# Substitutions in a nanobody against a Chitinophagaceae response regulator

The target is a response regulator from Chitinophagaceae, or possibly one domain of it: MKKIILVEDDAAIRDVFSMALDPEKYEVLTYERGDSLLAGQTEVPDLFVLDKSIAGSNGLDICRFIKKSQQYHLVPVVILSASPDIVTSARQAGADDTITKPFTLKTLRTVIEKYTTQQG

The starting binder is a nanobody, numbered sequentially along its chain: QVQLVESGGGLVQPGGSLRLSCAASRSLSGNSFEGWYRQAPGKERESVASHFGGGGTNYADSVKGRFTISRDNAKNTVYLQMNSLKPEDTAVYYCTTFDGYEYWLSWGQGTQVTVSS

A model of the two together, with the target as the first chain:
């Protein structure tokens, strides 16, 4: 069971992540805000997925925090953004990949699998 | 661009019923997700009911047994049947859909539901 933490204030996007991924493979923990993560209070997941635009915070700033955190720094981070020009900023913040909104289920599942599957 | 238009809201007494409709500007055939959401003044938009093909149907605990999501493919319409309405159900209701072949997630203007004695 791979654990995914999603920080996303859009309820429909949280529902899509929770319902579109195989529940036998993935446990999705959703947060509307980054507060608990920034306080070091979330579990260590196998993958973070962060909306770039979250109420009260910037997903790139959360990504920078994750990548400097002794607790979280080894965990891959994927940034969700409505802006296709996010790639450079996300890379500079230390993100491992990006997904542009709107996205297909194929894209979602492909990226999730890429960062949750160990190479043998 | 897909347009989603919510309708069917209004003023209703506690215990009453309403059926909300969500009409899509294009065919919904093959859609893998539809959902109803609501936002009361000063609150975040919250999930009310959602359906994912192959994944089932979910309802918020506060509406279980009272609300039912459904879909009419011939009419390109998603419905929310709301029974036993309570003042706490007062909100603007929104629908959205996610098509695995045509990825769009958009919000309409919503439809106001007011439950008041």
């Amino acid at each position: 069971m791979k654990k995914i933490i999603l920080v996303e204030d859009d309820a429909a996007i949280r529902d899509v992540f929770s319902m579109a991924l195989d529940p036998e493979k993935y446990e999705v923990l959703t947060y509307e805000r980054g507060d608990s993560l920034l306080a070091g209070q979330t579990e260590v997941p196998d993958l973070f997925v962060l909306d770039k635009s979250i109420a009260g915070s910037n997903g790139l700033d959360i990504c920078r925090f994750i990548k400097k955190s002794q607790q979280y720094h080894l965990v891959p981070v994927v940034i969700l953004s409505a802006s296709p020009d996010i790639v450079t900023s996300a890379r500079q913040a230390g993100a491992d990949d990006t997904i542009t909104k709107p996205f297909t289920l194929k894209t979602l599942r492909t990226v999730i699998e890429k960062y949750t599957t160990q190479q043998g | 661009q897909v347009q989603l238009v919510e309708s069917g809201g209004g003023l209703v007494q506690p215990g009453g019923s309403l059926r909300l409709s969500c009409a899509a500007s294009r065919s919904l055939s093959g859609n893998s997700f539809e959902g109803w959401y609501r936002q009361a003044p000063g609150k975040e938009r919250e999930s009310v009911a959602s359906h994912f093909g192959g994944g089932g149907t979910n309802y918020a605990d506060s509406v279980k047994g009272r609300f039912t999501i459904s879909r009419d493919n011939a009419k390109n319409t998603v419905y929310l049947q709301m029974n036993s309405l309570k003042p706490e159900d007062t909100a603007v209701y929104y629908c959205t859909t996610f098509d695995g072949y045509e990825y769009w997630l958009s919000w309409g203007q919503g439809t106001q539901v007011t439950v008041s004695s």

All structures and effects come from comparing computed models, and none is measured.

Mutant 1. Tyr103Val changes the binder's CDR3. The starting design has no reliable docked position, so Tyr103 has no contacts to assign. The predicted effect is positive, and this mutant becomes the reference. Val103 rests against the target's Val16, Phe103 and Leu105, and its backbone hydrogen-bonds to that of Phe103. A compact, branched side chain probably suits this hydrophobic patch better than a long phenol.

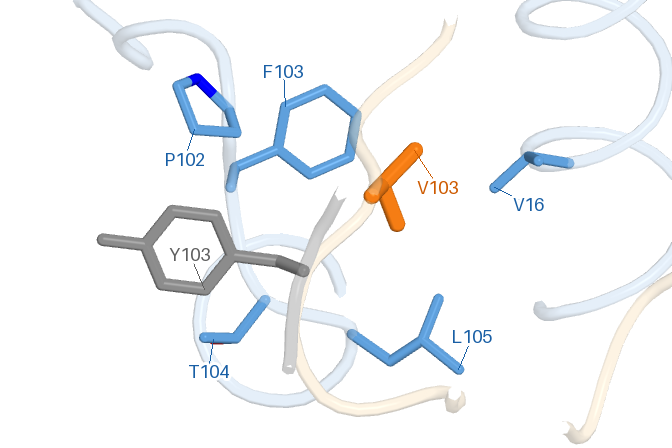
Tyr103Val, with the old side chain in gray, the new one in orange and target Val16, Pro102, Phe103, Thr104 and Leu105 in blue. Only one of the repeated predictions is pictured each time, with dashes for its possible hydrogen bonds; the description keeps to bonds found in a majority of the models.

Mutant 2. Val103Thr alters the same residue, which touches the target's Val16, Phe103 and Leu105. This mutant is predicted to bind much more weakly, and valine stays. The model no longer places the binder with confidence. Threonine has nearly the shape of valine, so the likely cost is burying a hydroxyl among nonpolar neighbors.

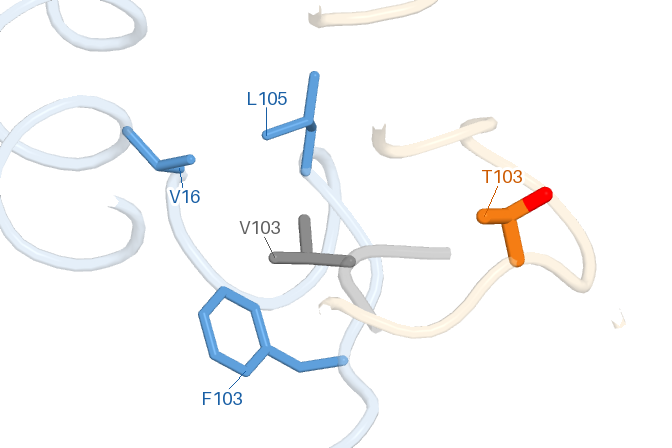
Val103Thr, laid onto the reference pose, with target Val16, Phe103 and Leu105.

Mutant 3. Thr96Ile replaces a residue at the base of CDR3 that only grazes the target's Ala12. The predicted effect is strongly negative, so Thr96 is kept. No dependable complex emerges. Such a light contact does not explain the loss, though threonine may help support the loop.

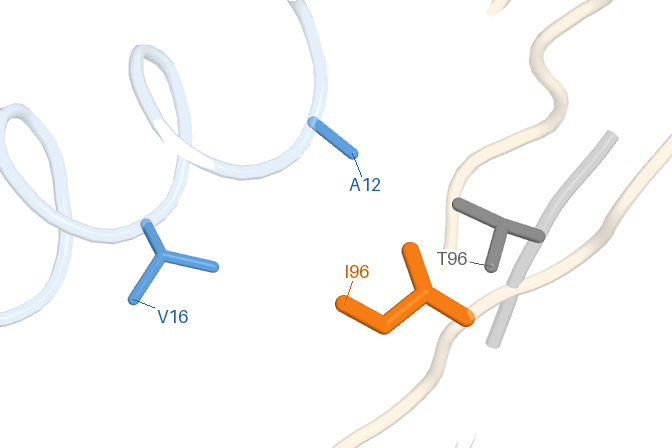
Thr96Ile beside target Ala12 and Val16.

Mutant 4. Ser50Trp enlarges a CDR2 residue that lies against the target's Met19. Predicted binding is far weaker, and the reference stands. The docking becomes uncertain, plausibly because an indole ring cannot fit the space that serine occupies.

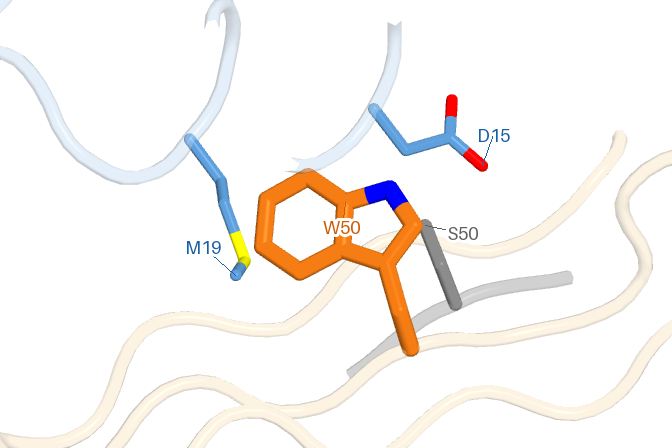
Ser50Trp near target Asp15 and Met19.

Mutant 5. Phe52Ile removes a CDR2 ring that contacts the target's Met19, Ala20 and Leu105. The predicted effect is neutral, and the substitution is not adopted. Ile52 keeps the same partners, while the binder's Phe33 gains contact with target Val16 and the binder's Leu105 loses target Ala12. The site apparently accepts a hydrophobic side chain without needing an aromatic one.

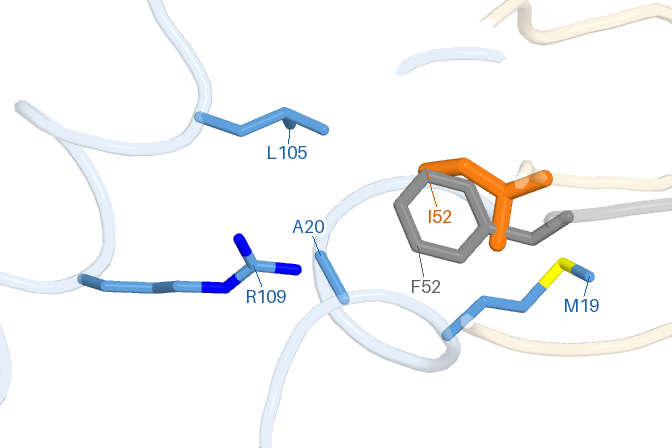
Phe52Ile with target Met19, Ala20, Leu105 and Arg109.

Mutant 6. Ser50Ile puts a branched hydrocarbon in place of the serine next to the target's Met19. The mutant is predicted to bind far more weakly and is set aside. As with tryptophan, no convincing arrangement is found. Both replacements are larger and lack the hydroxyl, so either crowding or lost polarity could be responsible.

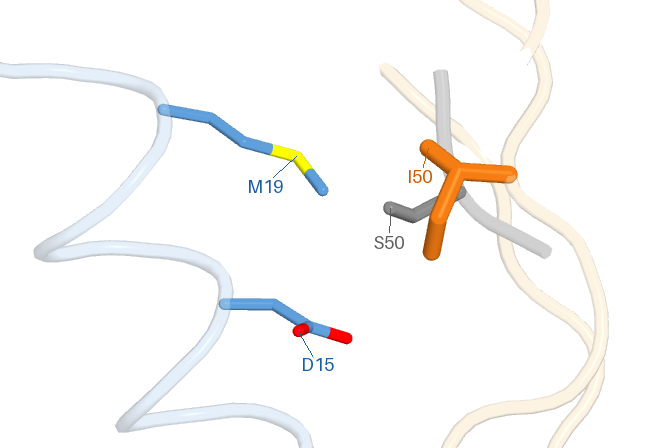
Ser50Ile near target Asp15 and Met19.

Mutant 7. Gly100Leu adds a side chain in CDR3, where glycine just brushes the target's Leu105. The predicted effect is negative, and glycine remains. Leu100 makes a backbone hydrogen bond with target Leu105, but the binder's Val103 loses contact with target Val16. Leucine may shift a loop that relies on glycine's flexibility, at a cost the new bond does not repay.

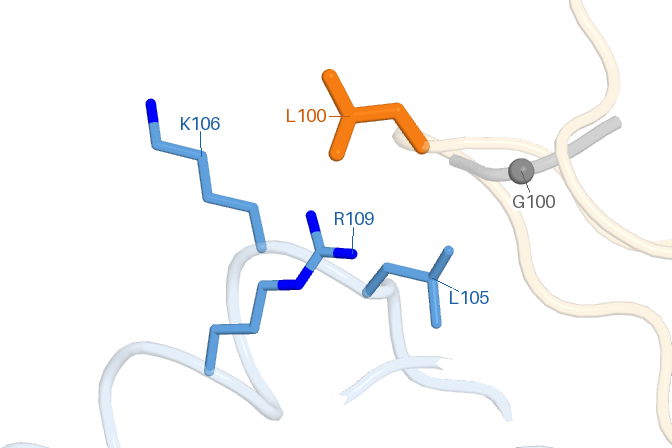
Gly100Leu with target Leu105, Lys106 and Arg109.

Mutant 8. Phe52Leu again replaces the ring that meets the target's Met19, Ala20 and Leu105. This design is predicted to bind more tightly and becomes the reference, carrying Val103 and Leu52. Leucine keeps Met19 and Ala20 but gives up Leu105, and the binder's Phe33 gains target Val16. Isoleucine produced that same gain with no net benefit, so leucine's particular shape may matter, as may its sparing the contact between binder Leu105 and target Ala12.

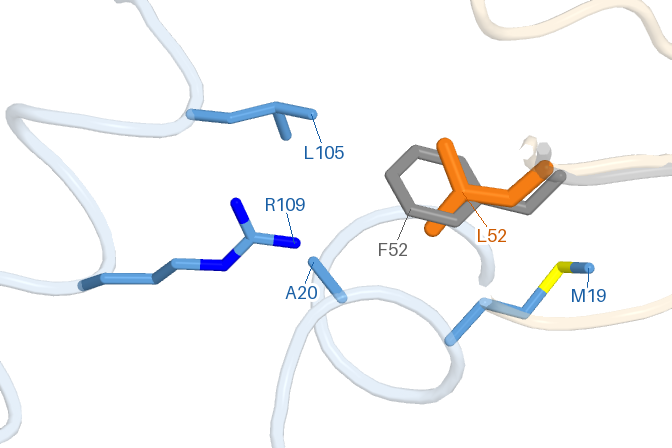
Phe52Leu with target Met19, Ala20, Leu105 and Arg109.

Mutant 9. Phe33Leu changes a CDR1 residue that sits against the target's Asp15 and Val16. The predicted effect is large and negative, so Phe33 is retained. Leu33 touches Val16 and Met19 but not Asp15, and the binder's Leu52 loses target Ala20. The broad ring probably covers this stretch of helix in a way leucine cannot, so an exchange that helps at one position can hurt at another.

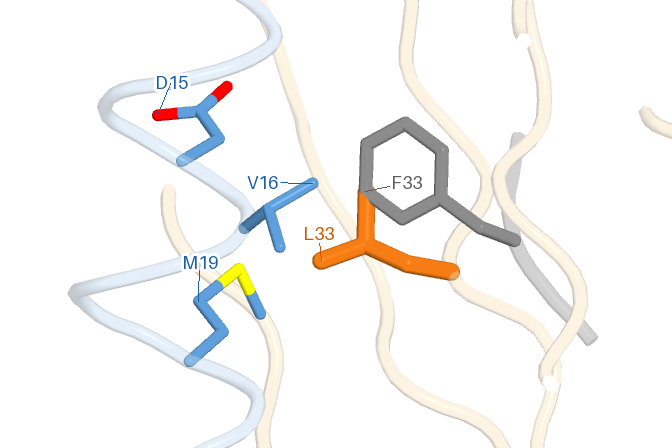
Phe33Leu against target Asp15, Val16 and Met19.

Mutant 10. Asn58Tyr replaces a CDR2 residue that scarcely reaches the target's Met19. The binder is predicted to bind much more weakly, leaving the reference unchanged. Its placement on the target becomes unreliable. A rigid ring may be hard to accommodate here, but the old contact offers little explanation.

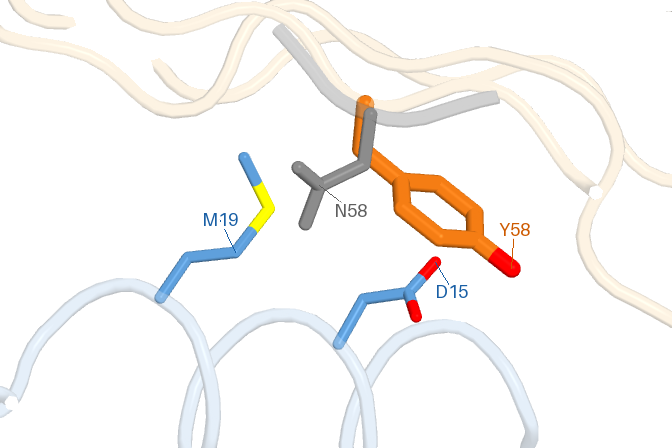
Asn58Tyr, laid onto the reference pose, with target Asp15 and Met19.

Mutant 11. Tyr101Asp changes a CDR3 residue in glancing contact with the target's Phe103 and Thr104. The predicted effect is positive, and Asp101 joins Val103 and Leu52 in the reference. It lies against target Leu105 and forms a backbone hydrogen bond with it. No salt bridge appears, so the gain may come from a smaller residue letting the loop settle against the target's main chain.

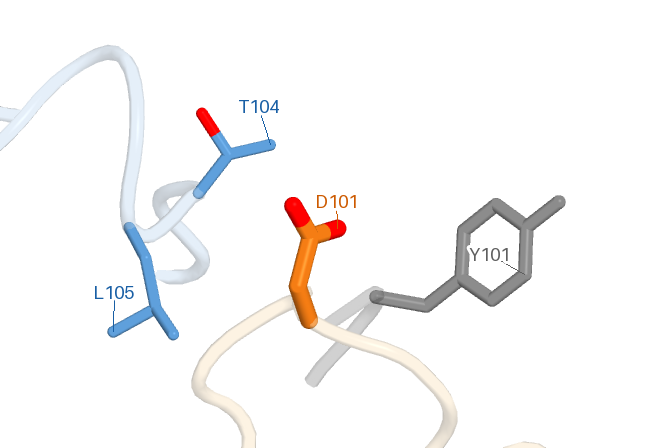
Tyr101Asp, with the old binder laid onto the new pose, beside target Thr104 and Leu105.

Mutant 12. Val103Met lengthens a residue that now contacts the target's Phe103 and Leu105 and shares a backbone hydrogen bond with Phe103. The mutant is predicted to bind more weakly, so valine is kept. Met103 preserves the bond and the Phe103 contact, and reaches Val16 while losing Leu105. A long, flexible chain seems to fit less well, even though it is hydrophobic.

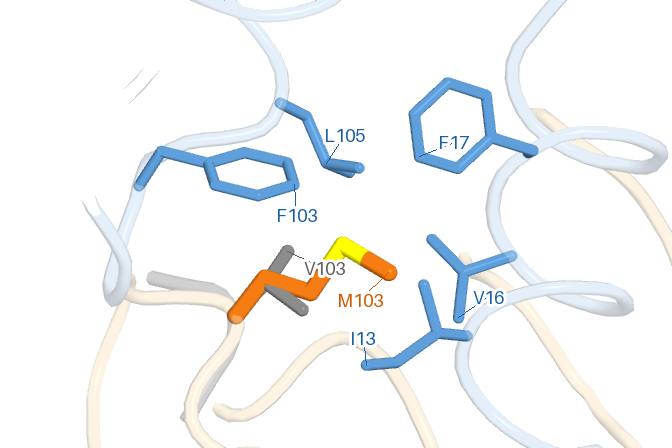
Val103Met among target Ile13, Val16, Phe17, Phe103 and Leu105.

Mutant 13. Leu52Arg introduces a charge where leucine rests on the target's Met19 and Ala20. The predicted effect is sharply negative, and Leu52 stays. The model finds no trustworthy binding arrangement. Phenylalanine, isoleucine and leucine are all accommodated here, which suggests that a long, charged side chain is ill suited to this nonpolar surface.

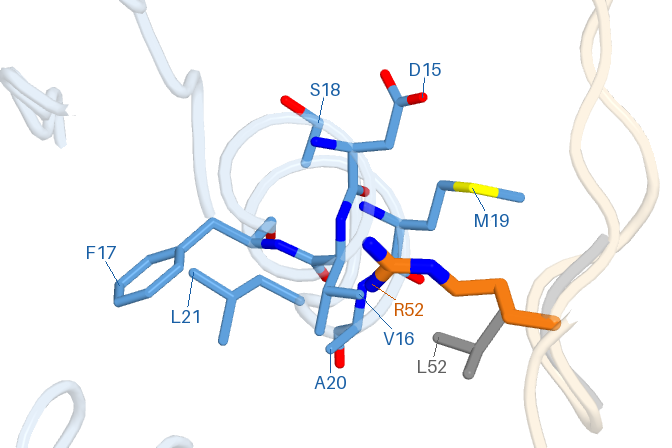
Leu52Arg, laid onto the reference pose, with target residues Asp15 through Leu21.

Mutant 14. Val103Leu adds a carbon to the valine that contacts the target's Phe103 and Leu105. Predicted binding weakens, and the reference is unchanged. Leu103 keeps the backbone bond to target Phe103 and touches Val16, Phe103 and Thr104, but, like methionine, loses Leu105. Together, the variants suggest that this position needs both small size and nonpolar character.

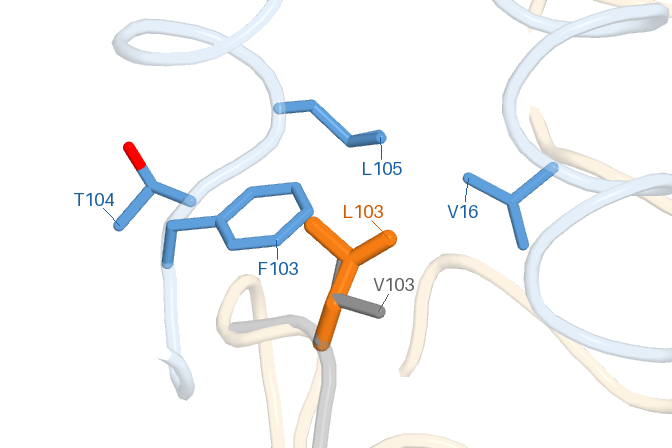
Val103Leu with target Val16, Phe103, Thr104 and Leu105.

Mutant 15. Asn58Arg places a positive charge where asparagine lightly touches the target's Met19. Predicted binding is essentially unchanged, and Asn58 is retained. Arg58 forms a salt bridge with target Asp15 and lies along Met19. The cost of shedding water and ordering a flexible chain may cancel these gains. Since arginine fits, size alone is unlikely to explain the result with tyrosine.

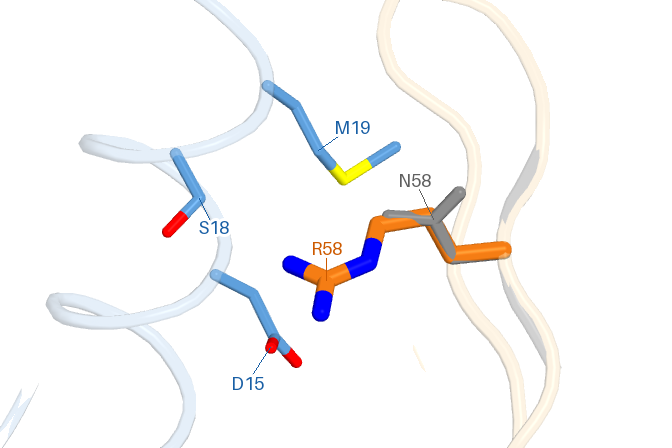
Asn58Arg with target Asp15, Ser18 and Met19.

Mutant 16. Gly55Tyr + Leu105Pro changes both CDR2 and CDR3. The binder's Gly55 only skims target Met19, while its Leu105 contacts target Ala12 and Ile13. The pair is predicted to bind more tightly, and both enter the reference. Tyr55 covers target Met19 and Ala20 and hydrogen-bonds to Arg109. Pro105 keeps the leucine's partners and adds target Asp10. The binder's Phe33 and Phe98 also gain target Ala12, and its Leu52 gains target Leu105. Tyrosine may extend the interface while proline stiffens the loop, but neither is tested alone, so the credit cannot be divided.

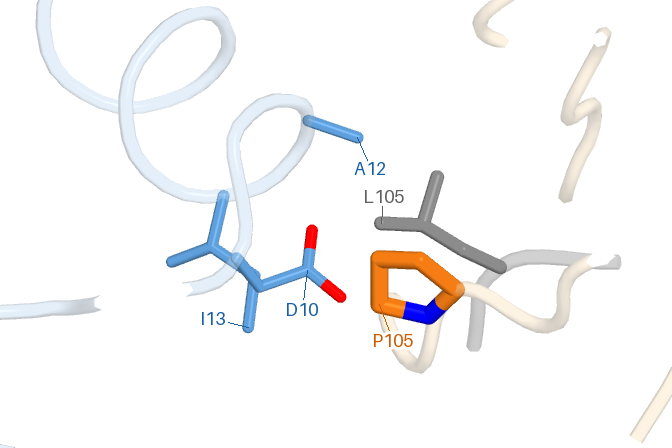
The Leu105Pro substitution with target Asp10, Ala12 and Ile13.

Mutant 17. Glu102Asp shortens an acidic CDR3 residue that lies against the target's Pro102. The predicted effect is neutral, and Glu102 stays. Asp102 keeps the same contact, which suggests that the extra length of glutamate contributes little.

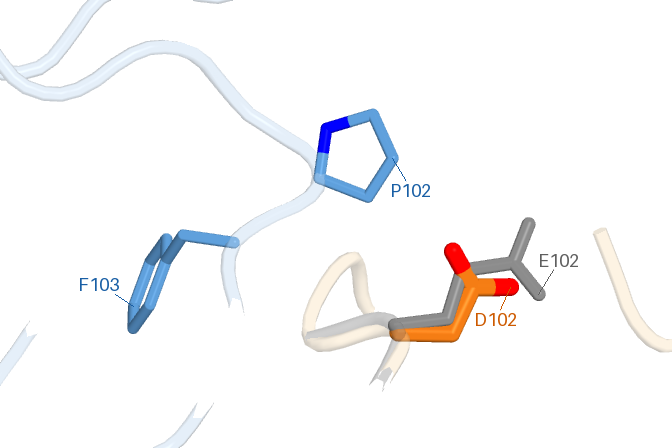
Glu102Asp beside target Pro102 and Phe103.

The best design overall is mutant 16, which carries Phe52Leu + Gly55Tyr + Tyr101Asp + Val103 in place of Tyr103 + Leu105Pro. It has a confidently modelled interface and is predicted to bind far more tightly than the starting nanobody.

Its sequence is: QVQLVESGGGLVQPGGSLRLSCAASRSLSGNSFEGWYRQAPGKERESVASHLGGYGTNYADSVKGRFTISRDNAKNTVYLQMNSLKPEDTAVYYCTTFDGDEVWPSWGQGTQVTVSS

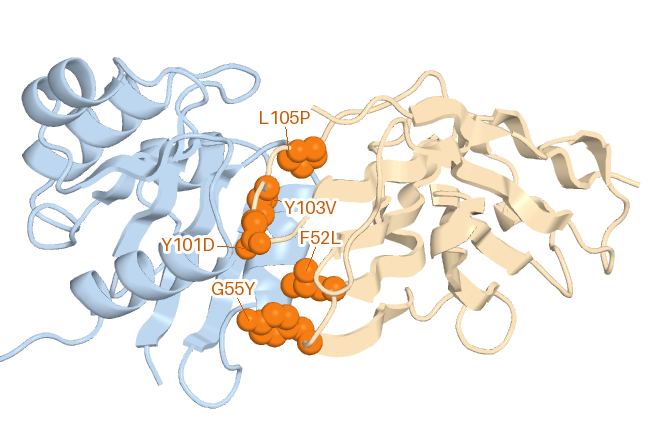
The final complex, with the target in pale blue, the binder in pale orange and side chains that differ from the start as orange spheres.

The predictions favor a binder that covers the target's helical surface from Ala12 to Ala20 with well-fitted, mostly hydrophobic side chains. On the binder, that means the ring of Phe33 over target Ala12, Asp15 and Val16, with Phe98 alongside, a small serine at 50 next to target Met19, and leucine at 52 against target Met19, Ala20 and Leu105. Tyr55 and Pro105 are favored as a pair. Polar groups from the binder's framework meet the target's acids, with Tyr37 and Ser47 hydrogen-bonding to Asp15, and Trp107 to Asp10.

The models also favor a CDR3 that lies close along the target's main chain. In the final complex, binder Gly100 and Val103 make backbone hydrogen bonds to target Leu105 and Phe103, respectively, while binder Trp104 contacts target Ala82, Lys101 and Pro102. Binder position 103 does best with compact, nonpolar valine. Aspartate is preferred to tyrosine at 101, perhaps for loop shape, since it has no notable direct contact in the final model. Either acid serves at 102.

On the binder, the predictions argue against polar or larger residues at 103, bulky hydrophobic ones at 50, arginine at 52, leucine at 33 or 100, tyrosine at 58 and isoleucine at 96. Binder Glu44 remains near the like charge of target Glu32, a possible liability that is untested. An added salt bridge or hydrogen bond does not by itself ensure tighter predicted binding, and close hydrophobic fit appears to be the better guide on this surface.